Minibinder design review: a bacterial polymerase nucleotidyl transferase domain

A phenylalanine on a target helix marks this site, meeting side chains from two helices of the starting binder. Nearby lie a hydrophobic stretch of helix and strand and a cluster of acidic residues. The target is a bacterial polymerase nucleotidyl transferase domain-containing protein, and the binder is an 81-residue helical miniprotein. All structures and binding effects described here are computed, not measured.

Target sequence: MAKIPPQVIESIKKFKERISSDLKITKVILFGSYSKGTFSEGSDIDLCIIAENVDNSFLSTLRIAPKVIGIDLRIEPLVFSLKDYEENSNFGILKEVKEKGIEI

Starting binder: MSEKEKKEEKRLEKLEKELEKLVKEIEPYLKEMDEKALIKYLRFILRAAVRQAISPDLLEYIELAKEFIEQIEEKYKELKQ

The predicted pose of the binder on its target:
Amino acid sequence: MAKIPPQVIESIKKFKERISSDLKITKVILFGSYSKGTFSEGSDIDLCIIAENVDNSFLSTLRIAPKVIGIDLRIEPLVFSLKDYEENSNFGILKEVKEKGIEI
Amino acid sequence: MSEKEKKEEKRLEKLEKELEKLVKEIEPYLKEMDEKALIKYLRFILRAAVRQAISPDLLEYIELAKEFIEQIEEKYKELKQ
């Protein structure tokens, strides 16, 4: 199991808490370099945020992403509706999320 | 103008209004960004458009991202003057 730096986990939890009033969050999944153990100093913290009642995943992503300010600018969150997550298991980024992601 | 074109024009107007509302919602966070943070956010917007687009909507997502970036840059200049 890849060892995620405790500071990265703390940043993710603070971000999740900050956006919890914006989204009805079902899952927060870390993917990318931190989930695969290939990270370096300055690597992006790639998050997949699965939420209910998301009408437009892209607009929701744009709305919550600036809220990393004051927490950790390395966080790059992508919001997907629960429906998209369940129905698009072979879509590029969601395939990686499901195969290599670590739920936080 | 065909019914299809009229329907598309109305949809684009709705999306533009949604972007204006979004810019207003994130304004407090834009105010706290320095130029490095802003550039990172603008780059993120383009990456998110590509990563979240489901074909055939890629070009539409790119156009939406471009419009949003323009509105963000304009708002940022206002906030920093």
């Amino acid at each position: 199991m890849a060892k995620i730096p405790p500071q990265v986990i703390e940043s993710i939890k603070k971000f999740k808490e900050r956006i919890s009033s914006d989204l009805k969050i079902t899952k927060v999944i870390l993917f990318g370099s931190y989930s695969k153990g290939t990270f370096s100093e300055g690597s992006d913290i790639d998050l997949c945020i699965i939420a209910e009642n998301v009408d437009n995943s892209f607009l929701s992503t744009l709305r919550i992403a600036p809220k990393v300010i004051g927490i950790d600018l390395r966080i790059e969150p992508l919001v997907f509706s629960l429906k998209d997550y369940e129905e698009n298991s072979n879509f590029g980024i969601l395939k990686e999320v499901k195969e290599k992601g670590i739920e936080i | 103008m065909s019914e299809k074109e009229k329907k598309e024009e109305k949809r684009l107007e709705k999306l533009e209004k949604e972007l204006e509302k979004l810019v207003k919602e994130i304004e407090p966070y834009l105010k706290e960004m320095d130029e490095k943070a802003l550039i990172k956010y603008l780059r993120f917007i383009l990456r998110a458009a590509v990563r979240q687009a489901i074909s055939p909507d890629l070009l539409e997502y790119i156009e939406l991202a471009k419009e949003f970036i323009e509105q963000i840059e304009e708002k940022y200049k206002e906030l920093k003057q």

Each mutant is compared with the parent sequence, the best design up to that point. Substitutions are always in the binder, and the residues they contact belong to the target.

1. Y29S/Y61R replaces two tyrosines: Tyr29 in helix 1 lies against the target's Pro66, Lys67 and Ile69, and Tyr61 in helix 3 against its Phe58. The prediction is essentially unchanged, and the parent sequence stays. Ser29 only grazes Pro66 and Ile69, while Arg61 still reaches Phe58, probably with its aliphatic stem. Neither ring appears essential.

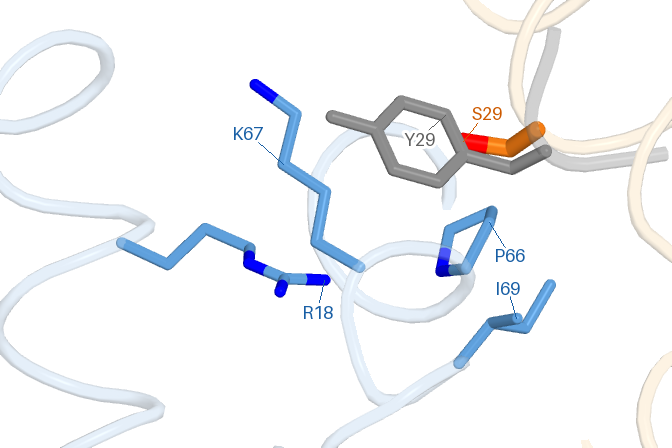
Y29S beside target Pro66, Lys67 and Ile69, with the old side chain in gray, the new one in orange and target residues in blue. Here and below, any dashes link polar atoms that lie close in one sampled model; the text goes by what most predictions agree on, which may be fewer bonds.

2. M33E/Y61N alters loop residue Met33, which touches the target's Pro66, along with Tyr61 on Phe58. This mutant comes out behind in the prediction. Glu33 contacts Ile69 in place of Pro66, and Asn61 remains on Phe58. Both put polar groups against nonpolar surface, so either could be responsible.

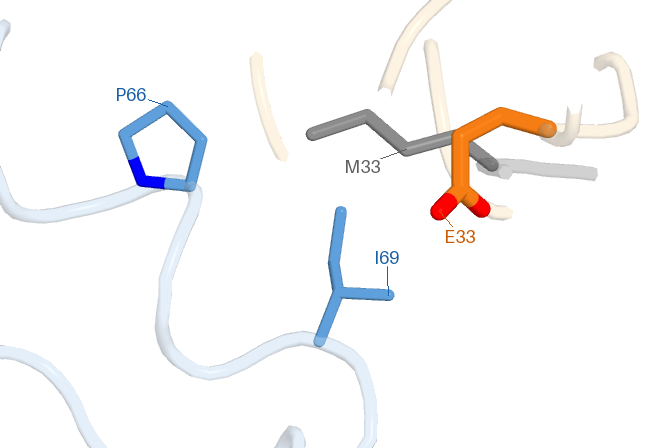
M33E with target Pro66 and Ile69.

3. A49L/A53L enlarges two alanines in helix 2, Ala49 against the target's Phe58 and Ala53 at the fringe of its Phe91. Predicted affinity holds about level. Leu49 keeps the Phe58 contact, and Leu53 finds no lasting partner. There seems to be room for extra bulk but little reward for it.

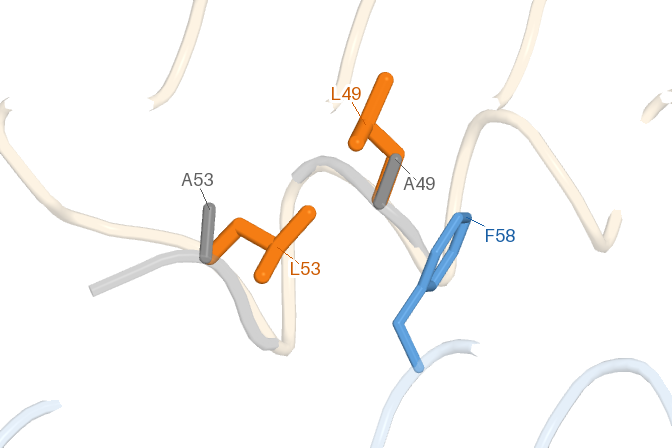
A49L/A53L with target Phe58.

4. In I26K/A53V, the outgoing residues are Ile26, resting on the target's Arg63 and Pro66 from helix 1, and the peripheral Ala53. The pair is expected to reduce affinity sharply. Lys26 keeps both neighbors and hydrogen-bonds to the Arg63 backbone, but binder Glu25 loses its salt bridge to Arg63, and binder Tyr41 its hydrogen bond to the Leu62 backbone. Val53 still only brushes Phe91. Since leucine was tolerated at 53, the likelier cause is a positive charge placed in a hydrophobic contact beside an arginine.

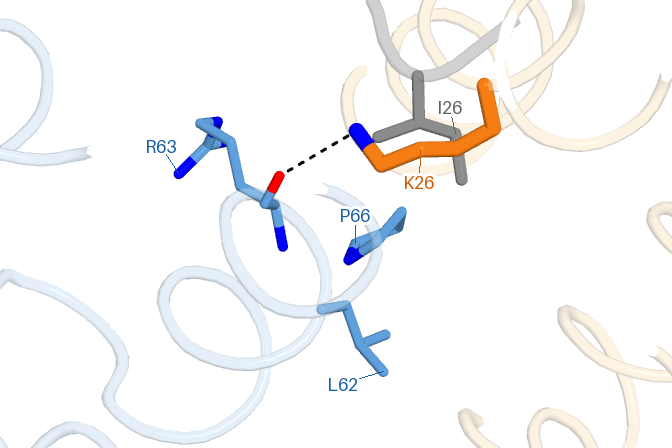
I26K with target Leu62, Arg63 and Pro66.

5. K40E/Y61K reverses the charge of Lys40 in helix 2, which forms salt bridges with the target's Asp44 and Glu76 and touches Leu73, and also replaces Tyr61 on Phe58. The prediction puts it behind the parent sequence. Glu40 makes no persistent contact, whereas Lys61 stays on Phe58. Repulsion from the acidic cluster is plausible, though a contribution from Lys61 cannot be excluded.

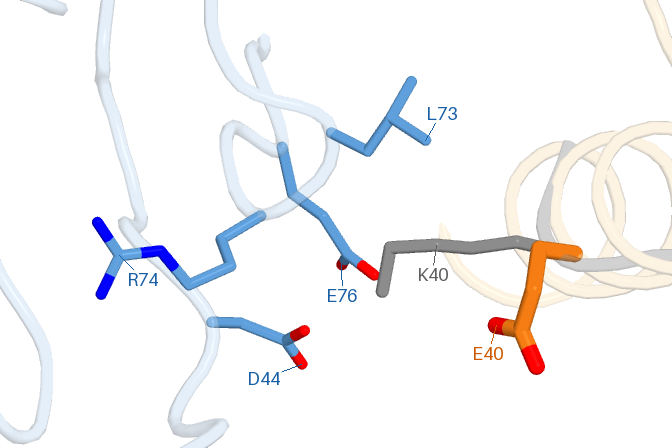
K40E with target Asp44, Leu73, Arg74 and Glu76.

6. R47H/R51K changes both helix 2 arginines that face the acids. Arg47 pairs with the target's Asp44 and Glu76, and Arg51 pairs with Asp46 while lying along Phe31 and Leu78. Little changes in predicted binding. His47 disengages and Lys51 retains only Leu78. These salt bridges may be worth little because pairing charges costs them their hydration.

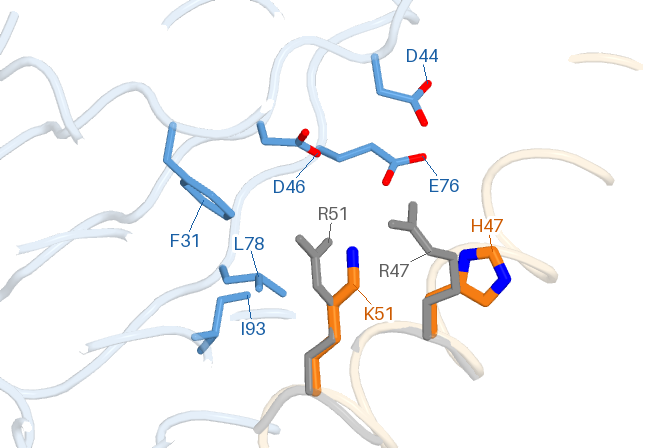
R47H/R51K with target Phe31, Asp44, Asp46, Glu76 and Leu78.

7. P56L/L58R substitutes Pro56 at the end of helix 2 and Leu58 in the following loop, neither in regular contact with the target. It is expected to enhance affinity and becomes the parent sequence. Leu56 settles against the target's Phe80, Asp84 and Asn88, while Arg58 stays clear. Binder Ser55 also meets Phe80, and binder Glu18 and Leu19 reach Leu59. The added hydrophobic coverage suggests Leu56 as the source, although the two substitutions are not tested separately.

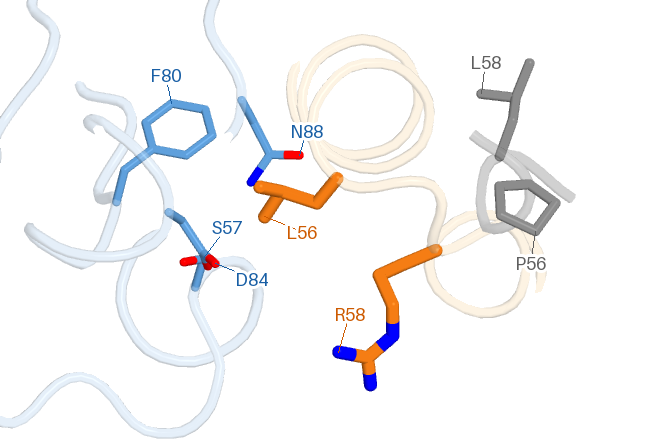
P56L/L58R with target Phe80, Asp84 and Asn88, the old binder overlaid on the new pose.

8. K40Y/Y41F removes the Lys40 charge facing the target's Asp44 and Glu76, and the Tyr41 hydroxyl that bonds to its Leu62 backbone. The mutant ties with the parent sequence in the prediction. Tyr40 keeps Leu73, and Phe41 lies on Ala65 and Pro66, so nonpolar contact apparently suffices. That a neutral residue is tolerated at 40 fits the repulsion proposed for glutamate.

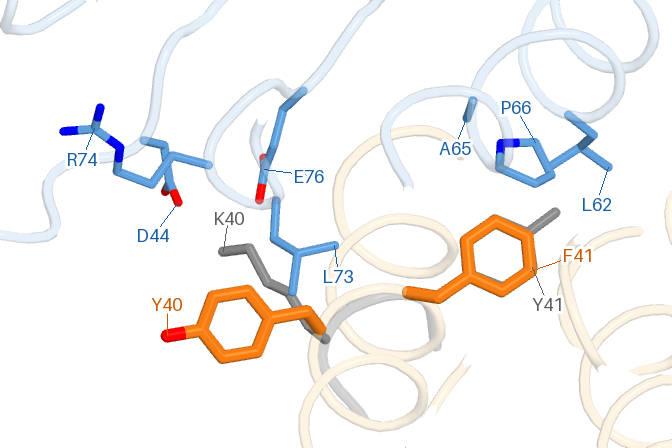
K40Y/Y41F with target Asp44, Leu62, Ala65, Pro66, Leu73 and Glu76.

9. S55T/L64A adds a methyl group to Ser55, which hydrogen-bonds to the target's Ile93 backbone and touches Phe80 and Leu94, and trims Leu64, a helix 3 neighbor of Phe58. The pair comes out ahead in the prediction and is carried forward as the parent sequence. Thr55 preserves the hydrogen bond and the Leu94 contact. Ala64 largely withdraws from Phe58, which binder Gln52 now touches, and binder Leu22 gains Leu59. Threonine may fit more snugly, or the smaller alanine may let the helices settle; the contacts do not decide between these.

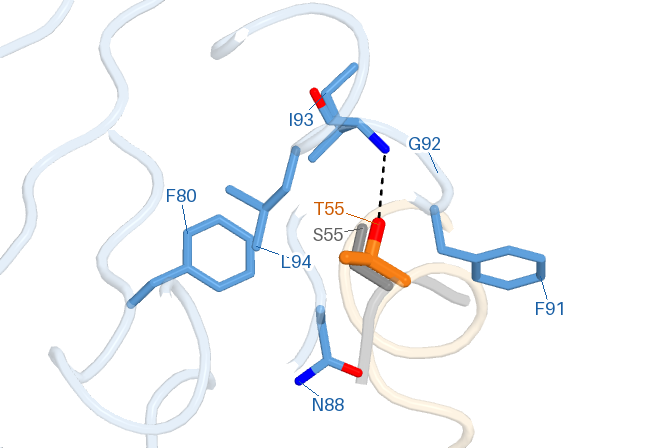
S55T with target Phe80, Ile93 and Leu94.

10. R43L/I54E involves Arg43, which has no stable target partner, and Ile54, which leans on the target's Phe91. No real shift in affinity is predicted. Leu43 remains unengaged and Glu54 merely skims Gly92. The Phe91 contact looks dispensable, perhaps because it lies at the rim of the interface.

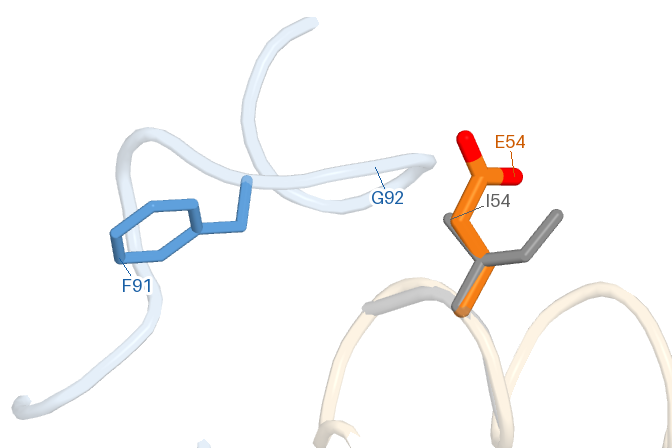
I54E with target Phe91 and Gly92.

11. A48I/Y61H enlarges Ala48, which lightly touches the target's Phe58, Thr61 and Leu78 from helix 2, and replaces Tyr61 on Phe58. In the prediction it falls far behind. Ile48 presses on Thr61 and Leu78, binder Phe44 loses Leu78, and binder Arg47 loses its salt bridge to Asp46. His61 keeps Phe58. A branched side chain may wedge apart surfaces that alanine lets approach closely, though the histidine could share the blame.

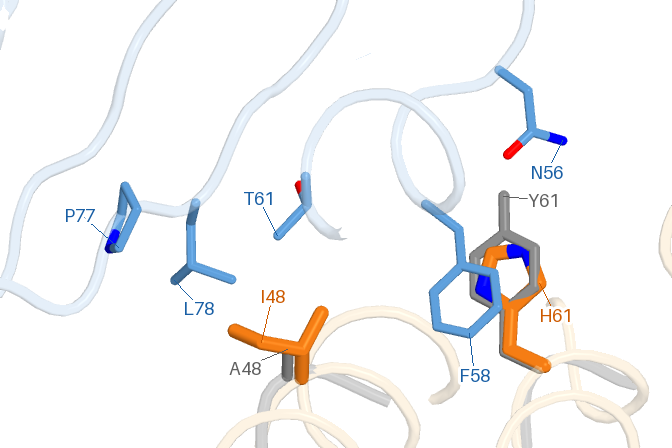
A48I/Y61H with target Phe58, Thr61, Pro77 and Leu78.

12. I54N/Q71L again replaces Ile54 beside the target's Phe91, this time with a change to Gln71, a helix 3 residue off the interface. The computed result matches the parent sequence closely. Asn54 has only a glancing contact with Gly92, and Leu71 has none, supporting the view that position 54 is permissive.

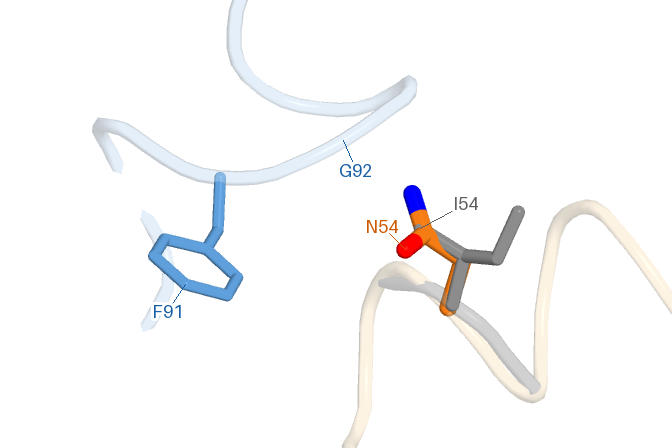
I54N with target Phe91 and Gly92.

13. F44Q/L56A swaps out Phe44, seated among the target's Thr61, Ala65, Glu76, Pro77 and Leu78, and Leu56, which covers Phe80, Asp84 and Asn88. Reduced affinity is expected. Gln44 hydrogen-bonds to the Ile75 backbone but keeps only Glu76 of the former neighbors, and Ala56 no longer reaches the target. A hydrogen bond probably cannot repay so much lost hydrophobic burial, but the cost cannot be divided between the two sites.

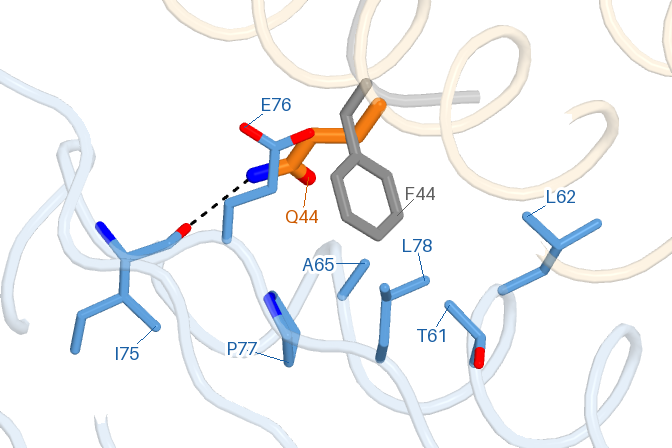
F44Q with target Thr61, Ala65, Ile75, Glu76, Pro77 and Leu78.

14. Y41H/I54L changes Tyr41, bonded to the target's Leu62 backbone and resting on Ala65 and Pro66, together with Ile54 on Phe91. The effect on predicted affinity is negligible. His41 loses the hydrogen bond but still covers Ala65 and Pro66, and Leu54 makes only faint contact with Phe91. As with phenylalanine, a ring at 41 seems sufficient.

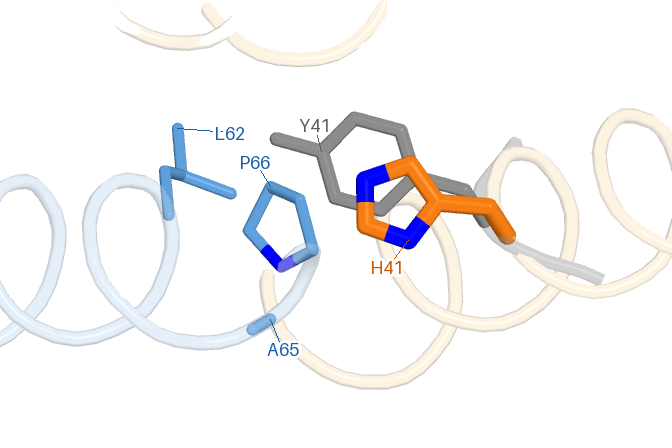
Y41H with target Leu62, Ala65 and Pro66.

15. R47K/Y61F makes conservative substitutions at Arg47, now paired with the target's Asp44, Asp46 and Glu76, and at Tyr61 on Phe58. The prediction scarcely distinguishes mutant from parent. Lys47 keeps Asp44 and Glu76, and Phe61 keeps Phe58, suggesting that neither the guanidinium nor the hydroxyl is needed.

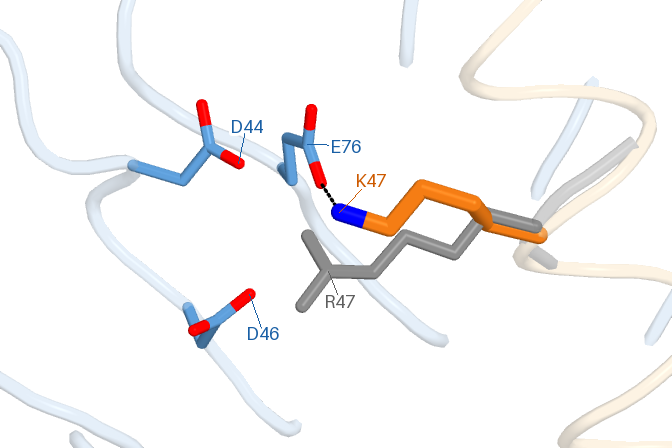
R47K with target Asp44, Asp46 and Glu76.

16. F44Y/A49P adds a hydroxyl to Phe44, in its hollow between the target's Thr61, Ala65 and Glu76–Leu78 strand, and replaces Ala49 beside Phe58. This mutant trails the parent sequence in the prediction. Tyr44 hydrogen-bonds to the Pro77 backbone but loses Thr61 and Leu78, while Pro49 still touches Phe58. The hydroxyl may displace the ring, and proline, lacking an amide hydrogen, may distort helix 2. Either could explain the decline.

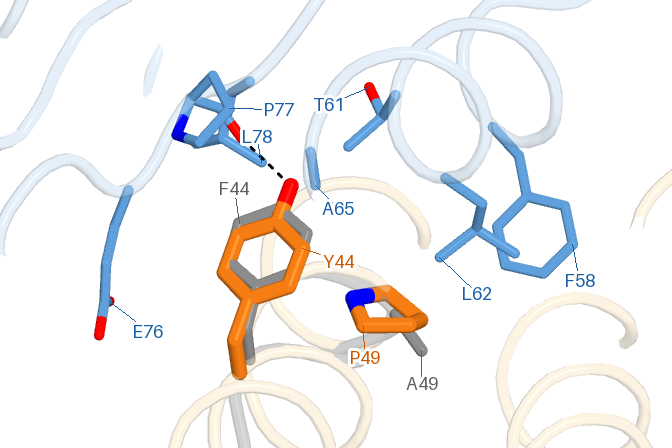
F44Y/A49P with target Phe58, Thr61, Ala65, Pro77 and Leu78.

The best design overall is mutant 9, carrying S55T/P56L/L58R/L64A. It comes out ahead of the starting binder in the prediction, with a confidently modelled interface.

Final binder: MSEKEKKEEKRLEKLEKELEKLVKEIEPYLKEMDEKALIKYLRFILRAAVRQAITLDRLEYIEAAKEFIEQIEEKYKELKQ

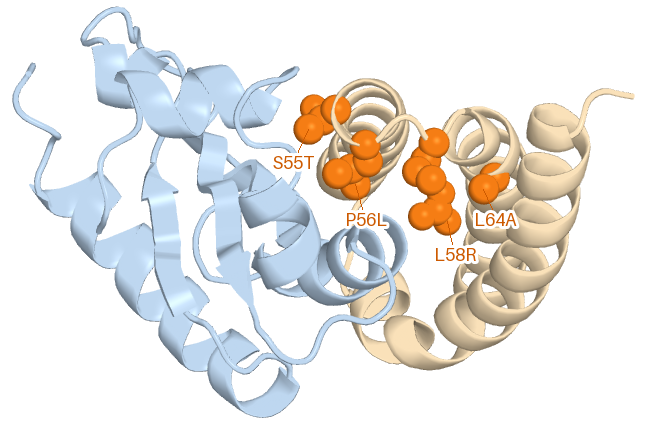
The final complex, with the target in pale blue, the binder in pale orange and side chains that differ from the start as orange spheres.

The predictions favor a binder with a closely fitted hydrophobic center: Phe44 between the target's helix and strand, a small Ala48 beside it, and Ile26 and Met33 over target Pro66. At the end of helix 2 they favor Leu56 against target Phe80 and Thr55 bonded to the Ile93 backbone, accompanied by binder Arg58 and Ala64. Binder Gln52 hydrogen-bonds to target Thr61 and the Val79 backbone in the final model, but is never varied. Position 41 accepts several rings, position 54 accepts polar or nonpolar side chains, and individual salt bridges to the acidic cluster appear optional.

The predictions argue against lysine at binder position 26, an acid at 33 or 40, polar groups at 44, bulk at 48 and proline at 49. At 61, tyrosine, phenylalanine and arginine are tolerated, while asparagine, lysine and histidine occur only in mutants predicted to bind less well. Every mutant pairs two substitutions, so these single-position preferences remain inferences.